User: The target is a peptidase inhibitor family I36 protein from Sinosporangium.

Target sequence: MKLKKWAGMFSAATLLTAGALAGMAGTAHAIPEQCSTTQNGPSSATSYCATGTGQHRVVVAFVHANPWIGIGVIEGPWADVGSSSTINVLGTIRHVTILKR

Starting minibinder: DEVFYFIKGYRYTKKDGDNELVKELSLWRSEKGIYRVEFELVAKYEDKDYNYEAEGDFDTEEDGLEWYDFLLSVIQ

Model: All structures and binding effects here are model predictions, not experimental findings.

User: For the first trial, is Y52D in the binder better, worse or a tie?

Model: A predicted tie, so the starting sequence remains the working design. Y52, on strand 4, packs against the target's F62, H64 and I74 and hydrogen-bonds to H64. Aspartate keeps that bond and the F62 contact but loses the rest. The binder shifts and its Y50 gains a hydrogen bond to target N66, which may compensate.

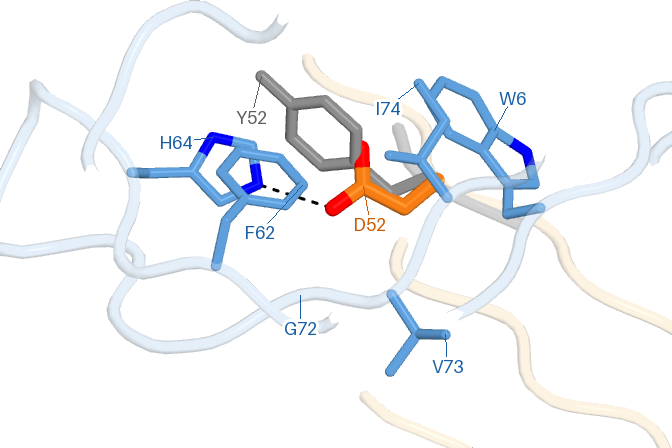
Y52D near target F62, H64 and I74, with the old side chain gray, the new one orange and target residues blue. Only one of the repeated predictions is pictured each time, with dashes for its possible hydrogen bonds; the text counts only contacts that most of the models share.

User: Suppose L41D is introduced. Is binding predicted to drop?

Model: Yes, it is predicted to drop sharply. L41, on strand 3, rests against the target's I69. Aspartate only grazes that region, and binder F39 loses contact with target G72. A short, charged side chain is probably a poor partner for this nonpolar patch.

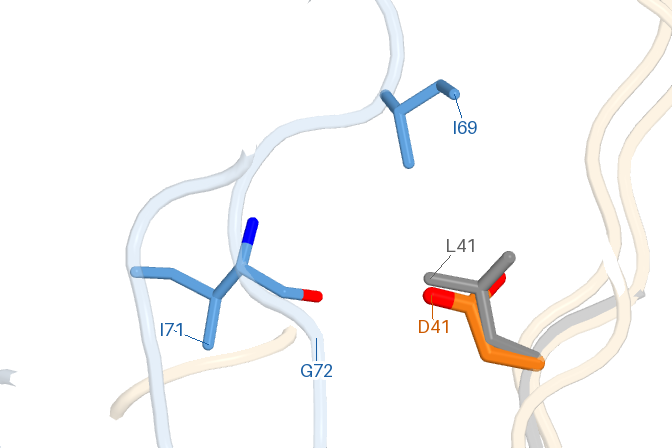
L41D beside target I69, I71 and G72.

User: How does Y45F compare with the working design?

Model: It probably matches it, and is not kept. Both rings at this strand 3 position lie against the target's N66 and W68, so the hydroxyl appears dispensable.

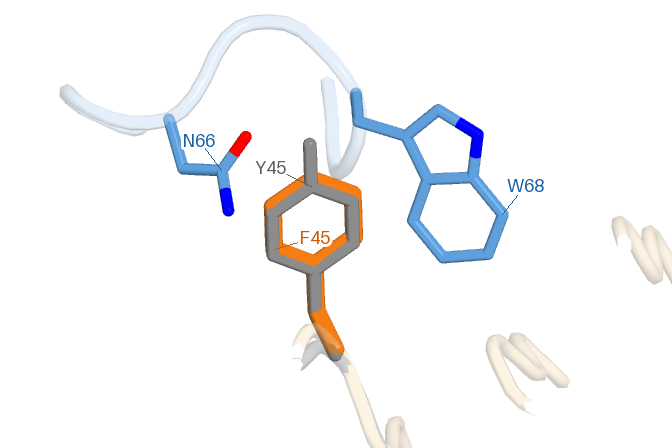
Y45F beside target N66 and W68.

User: How do Y52Q, E55K, G56S and V74I together alter the interaction?

Model: They are predicted to diminish it. On strand 4, Q52 gives up the hydrogen bond to target H64 for one to the backbone of target V73. K55 retains the backbone bond to target E75, and S56 adds a bond to that same residue. In the helix, I74 leaves the target's A61 and H95 for its I71. The new bonds evidently fall short, but no one substitution can be blamed.

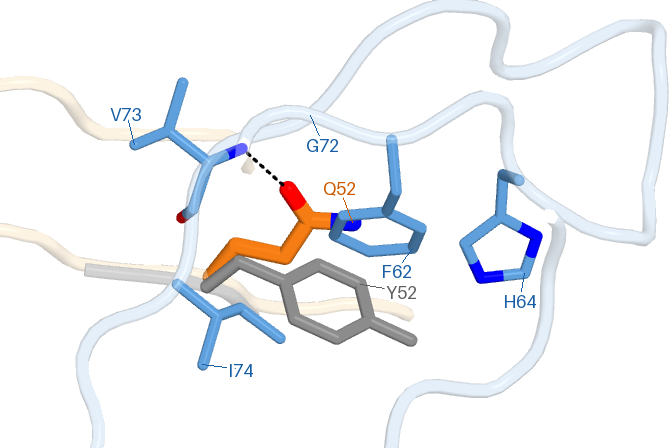
Y52Q among target F62, H64, G72, V73 and I74.

User: Do K15W, K23D, E66L and V74F make a better binder?

Model: No, a worse one by prediction. K23, on strand 2, hydrogen-bonds to the backbone of target I69 and I71. Aspartate cannot donate such bonds and makes no stable contact. F74 keeps the target's A61 but swaps its H95 for I71 and R94, while binder positions 15 and 66 make no lasting contact either way. Losing the lysine is a plausible cause, though it is not isolated.

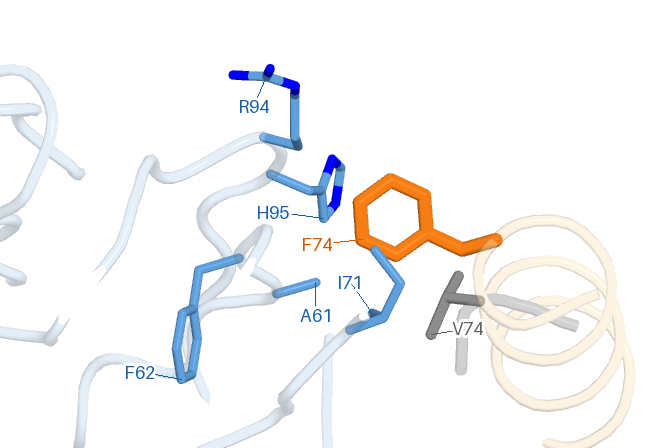
V74F near target A61, I71, R94 and H95.

User: Is the variant with D16Y, Y52I, F58W and V74R better, worse or tied?

Model: Worse, the model predicts. I52 loses the bond to target H64 and hardly reaches its neighbors, while R74 brings a positive charge close to the target's R94, probably causing repulsion. Either could contribute. Y16 only brushes target W68, as aspartate does, and W58 keeps the contact with target L99.

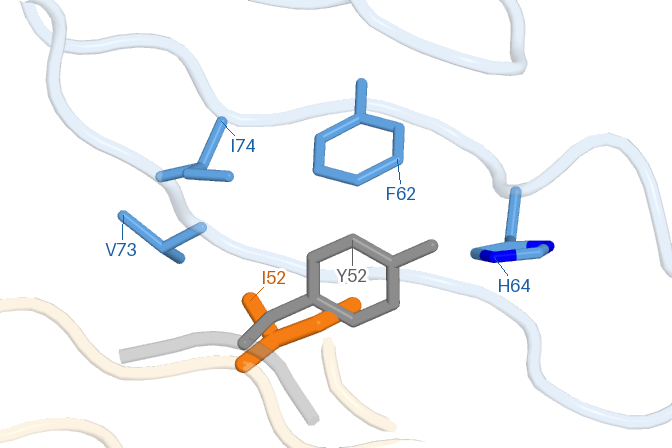
Y52I near target F62, H64, V73 and I74.

User: If D16E is introduced, is binding expected to fall?

Model: No, it is expected to stay level, and D16 stays. The longer glutamate reaches from strand 1 to pack against and hydrogen-bond with the target's W68, which aspartate only skims. The contacts do not explain why this brings no gain.

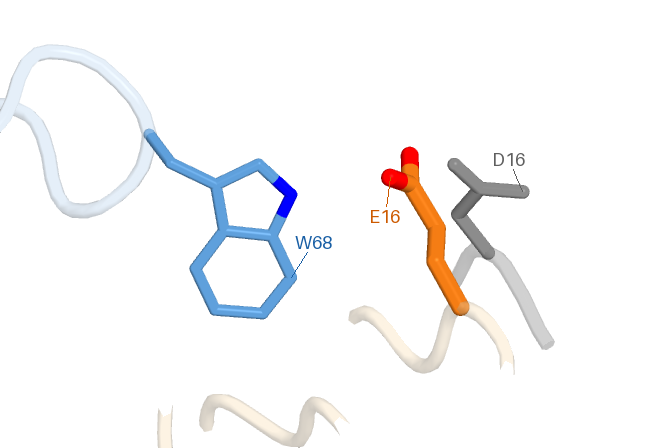
D16E beside target W68.

User: Evaluate I34H, Y52T, F70Y and I75W against the working design.

Model: The set probably underperforms it by a wide margin. T52 loses the tyrosine's packing and its bond to target H64. H34, on strand 3, gains contact with target H29. In the helix, Y70 still meets target H95, and W75 remains marginal to the interface. The loss at 52 is the most visible, but the other substitutions may share the cost.

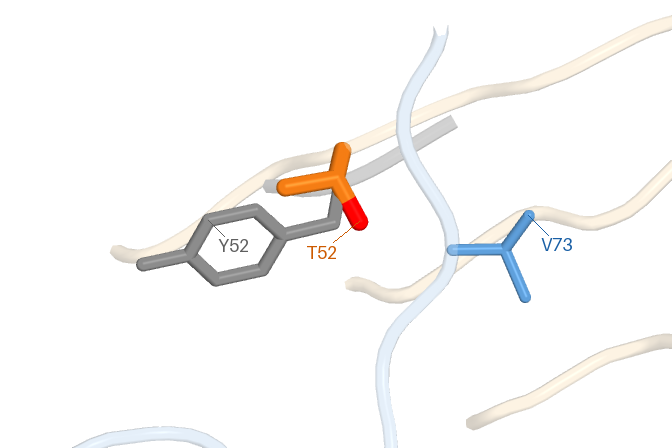
Y52T near target V73.

User: What does T60V do to the interaction?

Model: It is predicted to leave it unaltered, so it is set aside. Neither threonine nor valine in this binder loop stays in contact with the target.

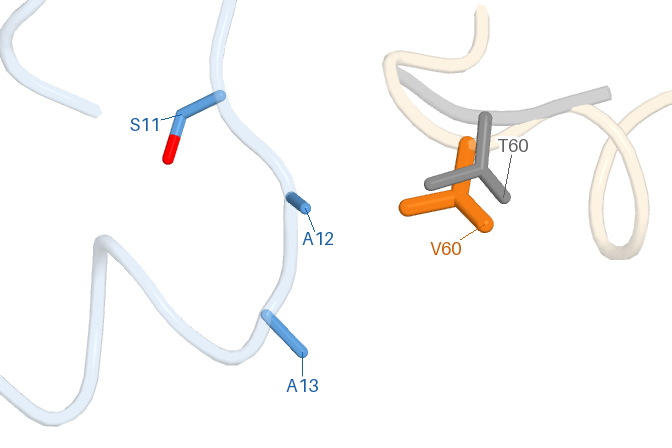
T60V with target S11, A12 and A13.

User: Does F70L make this a better binder?

Model: Yes, it is predicted to, and it joins the working design. Both side chains pack from the helix against the target's H95. The binder shifts, and its K23 loses the bond to the backbone of target I69. The smaller, more flexible leucine may fit more comfortably, but the contacts alone do not account for the gain.

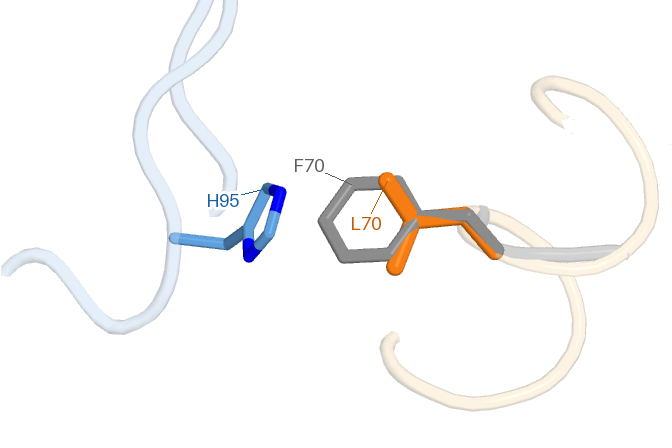
F70L beside target H95.

User: Which tag fits L41V: better, worse or tie?

Model: Worse, by a large predicted margin. Valine is nonpolar but shorter, and it scarcely reaches the target's I69. In the shifted complex, binder F58 and W67 both lose target L99, and W67 also loses target V59, despite some new contacts elsewhere. Since both aspartate and valine fare badly, leucine's reach seems to matter, and hydrophobicity alone is not enough.

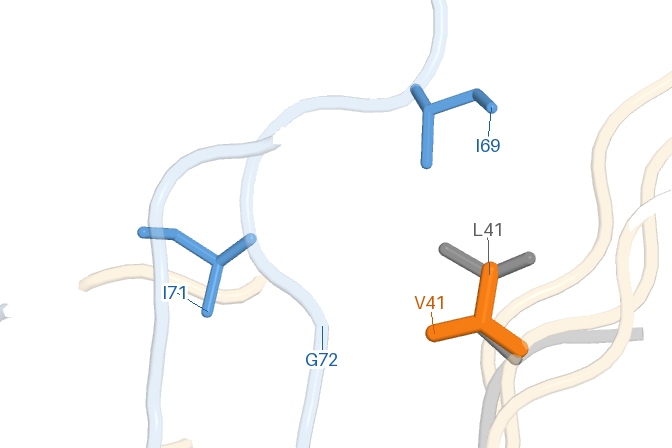
L41V beside target I69, I71 and G72.

User: Assume E55Q is introduced. Is binding predicted to drop?

Model: No, it is predicted to hold steady, and the substitution is not adopted. Position 55 hydrogen-bonds to the target's E75 through its own backbone, which glutamine does too. Removing the negative charge brings no evident benefit.

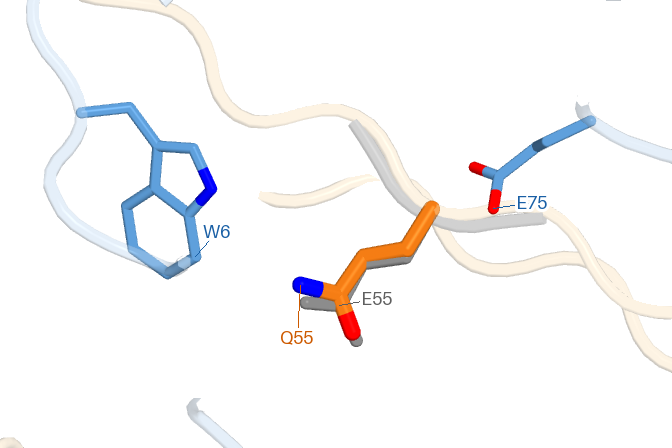
E55Q with target W6 and E75.

User: How does the combination of E20F, Y50K, F58N and W67L compare with the working design?

Model: It probably falls far short. The model cannot place this variant reliably, so its contacts are unknown. In the working design, E20 only grazes target W68, but Y50 lies against target H64 and I69, F58 against target L99, and W67 against target V59 and L99. Removing these aromatic rings together may strip away too much packing.

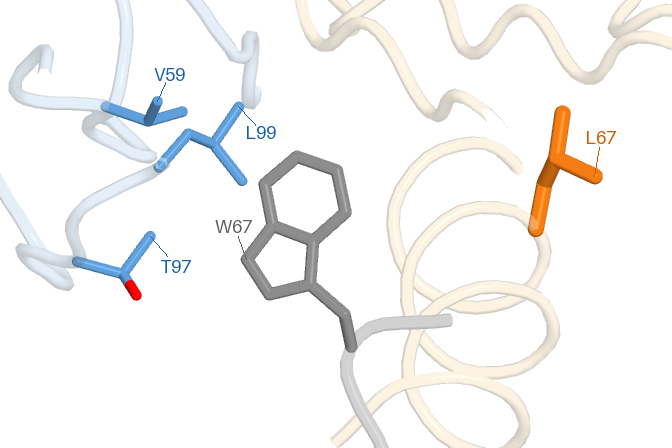
W67L laid onto the working design's pose, near target V59, T97 and L99.

User: State how Y52D, E53S, E55R and D59E change the interaction.

Model: They are predicted to enhance it, and all four enter the working design alongside F70L. D52 holds on to the target's F62 and H64, and S53 forms a backbone-to-backbone hydrogen bond with target V73, as paired strands do. R55 keeps the backbone bond to target E75, while loop residue E59 still only brushes target H29. Binder Y50 trades target H64 for packing and a hydrogen bond with target N66, and binder K23 regains the backbone of target I69.

Y52D alone is a tie in the earlier trial, so the gain probably needs the other substitutions or the new background. Closer strand pairing could help, as could a positive charge near the target's E75, although no salt bridge appears.

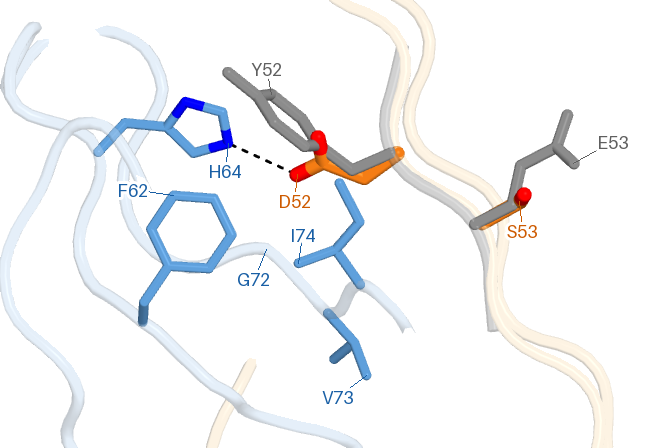
Y52D and E53S along target F62, H64, G72, V73 and I74.

User: Do R36Y, Y50F, W67F and L71P improve the binder?

Model: No, they are predicted to make it worse. Without the hydroxyl, F50 loses its hydrogen bond and packing with target N66, keeping only target I69. F67 covers the target's V59, T97 and L99, and position 36 makes no stable contact either way. P71 still touches target V73, but proline lacks the backbone NH that a helix relies on. The lost bond and a strained helix are both possible causes.

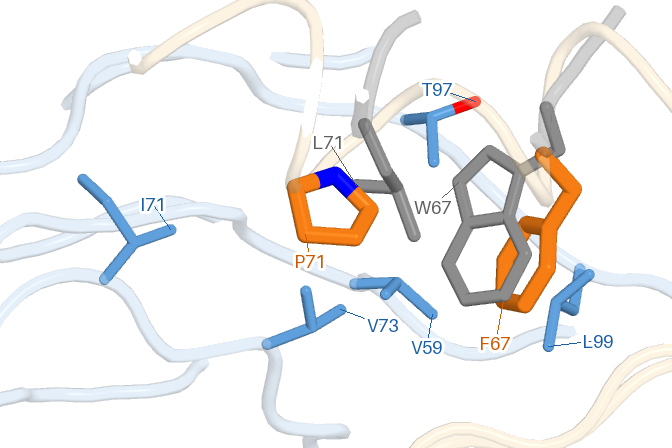
W67F and L71P near target V59, I71, V73, T97 and L99.

User: Is W28Q better, worse or a tie?

Model: A computed tie, so W28 stays. Neither residue at this strand 2 position has a lasting contact with the target. Binder V74 regains target A61, to no apparent advantage.

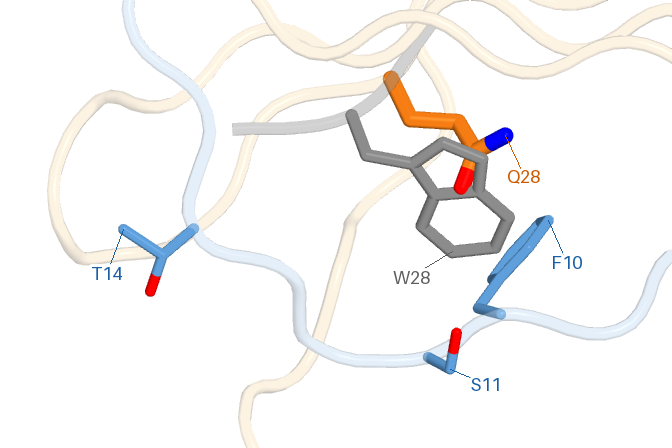
W28Q with target F10, S11 and T14.

User: With K14R, is binding predicted to drop?

Model: No, it is predicted to stay level, and lysine is retained. From strand 1, both residues pack against the target's W68 and hydrogen-bond to its backbone. Either long, positively charged side chain seems to serve.

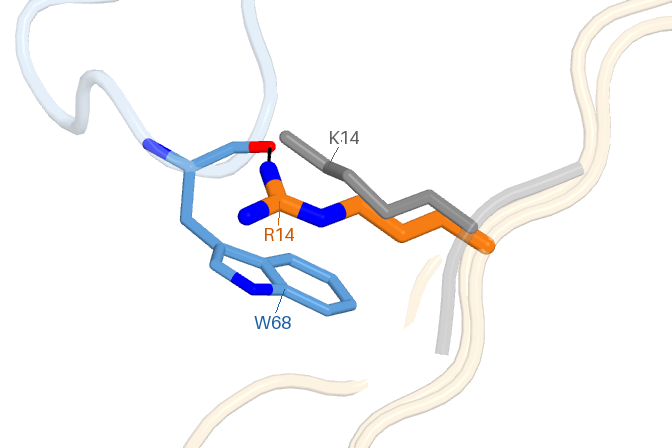
K14R beside target W68.

User: How does Y45W measure up to the working design?

Model: It probably equals it, and is not carried forward. Tryptophan lies against the target's N66 and W68 just as tyrosine does. Together with Y45F, this suggests that the site accepts aromatic rings of different sizes.

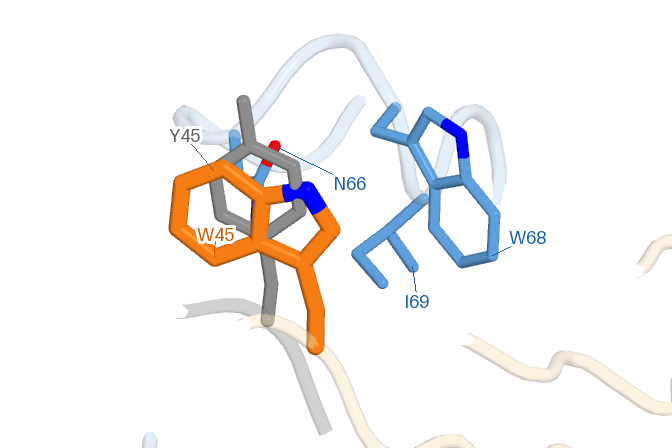
Y45W near target N66, W68 and I69.

User: How does E38R affect the interaction?

Model: The predicted interaction is essentially unchanged, so E38 stays. This strand 3 position has no stable target contact with either charge. Binder V74 again picks up target A61 without a clear benefit.

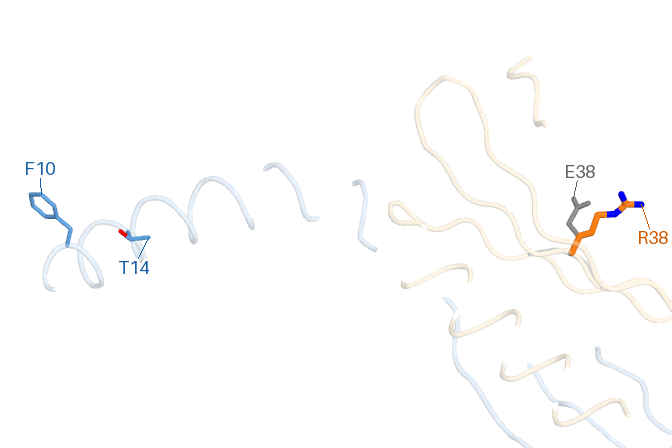
E38R with target F10 and T14.

User: Which design is best overall, and what does this target want from a binder?

Model: The best carries F70L, Y52D, E53S, E55R and D59E. It is predicted to bind far better than the start, with a confidently modelled interface.

Final sequence: DEVFYFIKGYRYTKKDGDNELVKELSLWRSEKGIYRVEFELVAKYEDKDYNDSARGDFETEEDGLEWYDLLLSVIQ

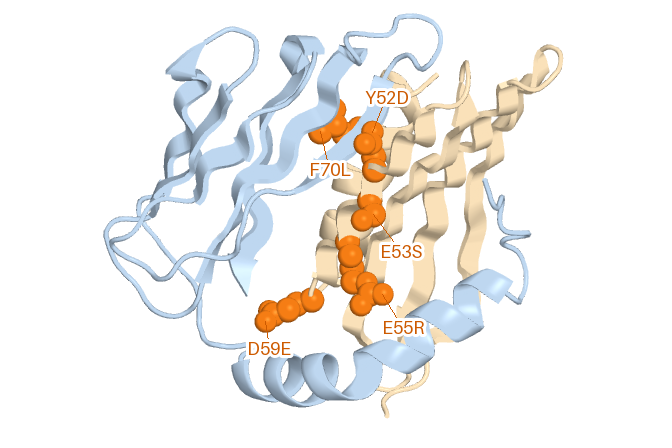
The whole final complex, with the target pale blue, the binder pale orange and the side chains that differ from the start as orange spheres.

At the target's loop around W68 and I69, the predictions favor leucine at binder position 41, an aromatic ring at 45, and lysine or arginine at 14. Binder N19 and L21 add packing there, K23 bonds to the target backbone, and Y50 bonds to target N66.

Along the target's strands, they favor a residue at binder position 52 that hydrogen-bonds to target H64, either tyrosine or aspartate. The binder's S53 and R55 make backbone bonds to target V73 and E75, though their side chains' separate contributions are unknown. Nonpolar residues complete the interface: binder F39, A54 and L71 meet target V73, and F58 and W67 cover target L99. Against target H95, leucine at binder position 70 is preferred to phenylalanine.

The clearest thing the predictions disfavor is a shorter side chain at binder position 41, charged or not. Evidence from combined substitutions, which is less certain, also argues against losing the bond to target H64, putting aspartate at binder position 23, enlarging binder V74, placing proline in the helix, or removing the rings at 50, 58 and 67 together.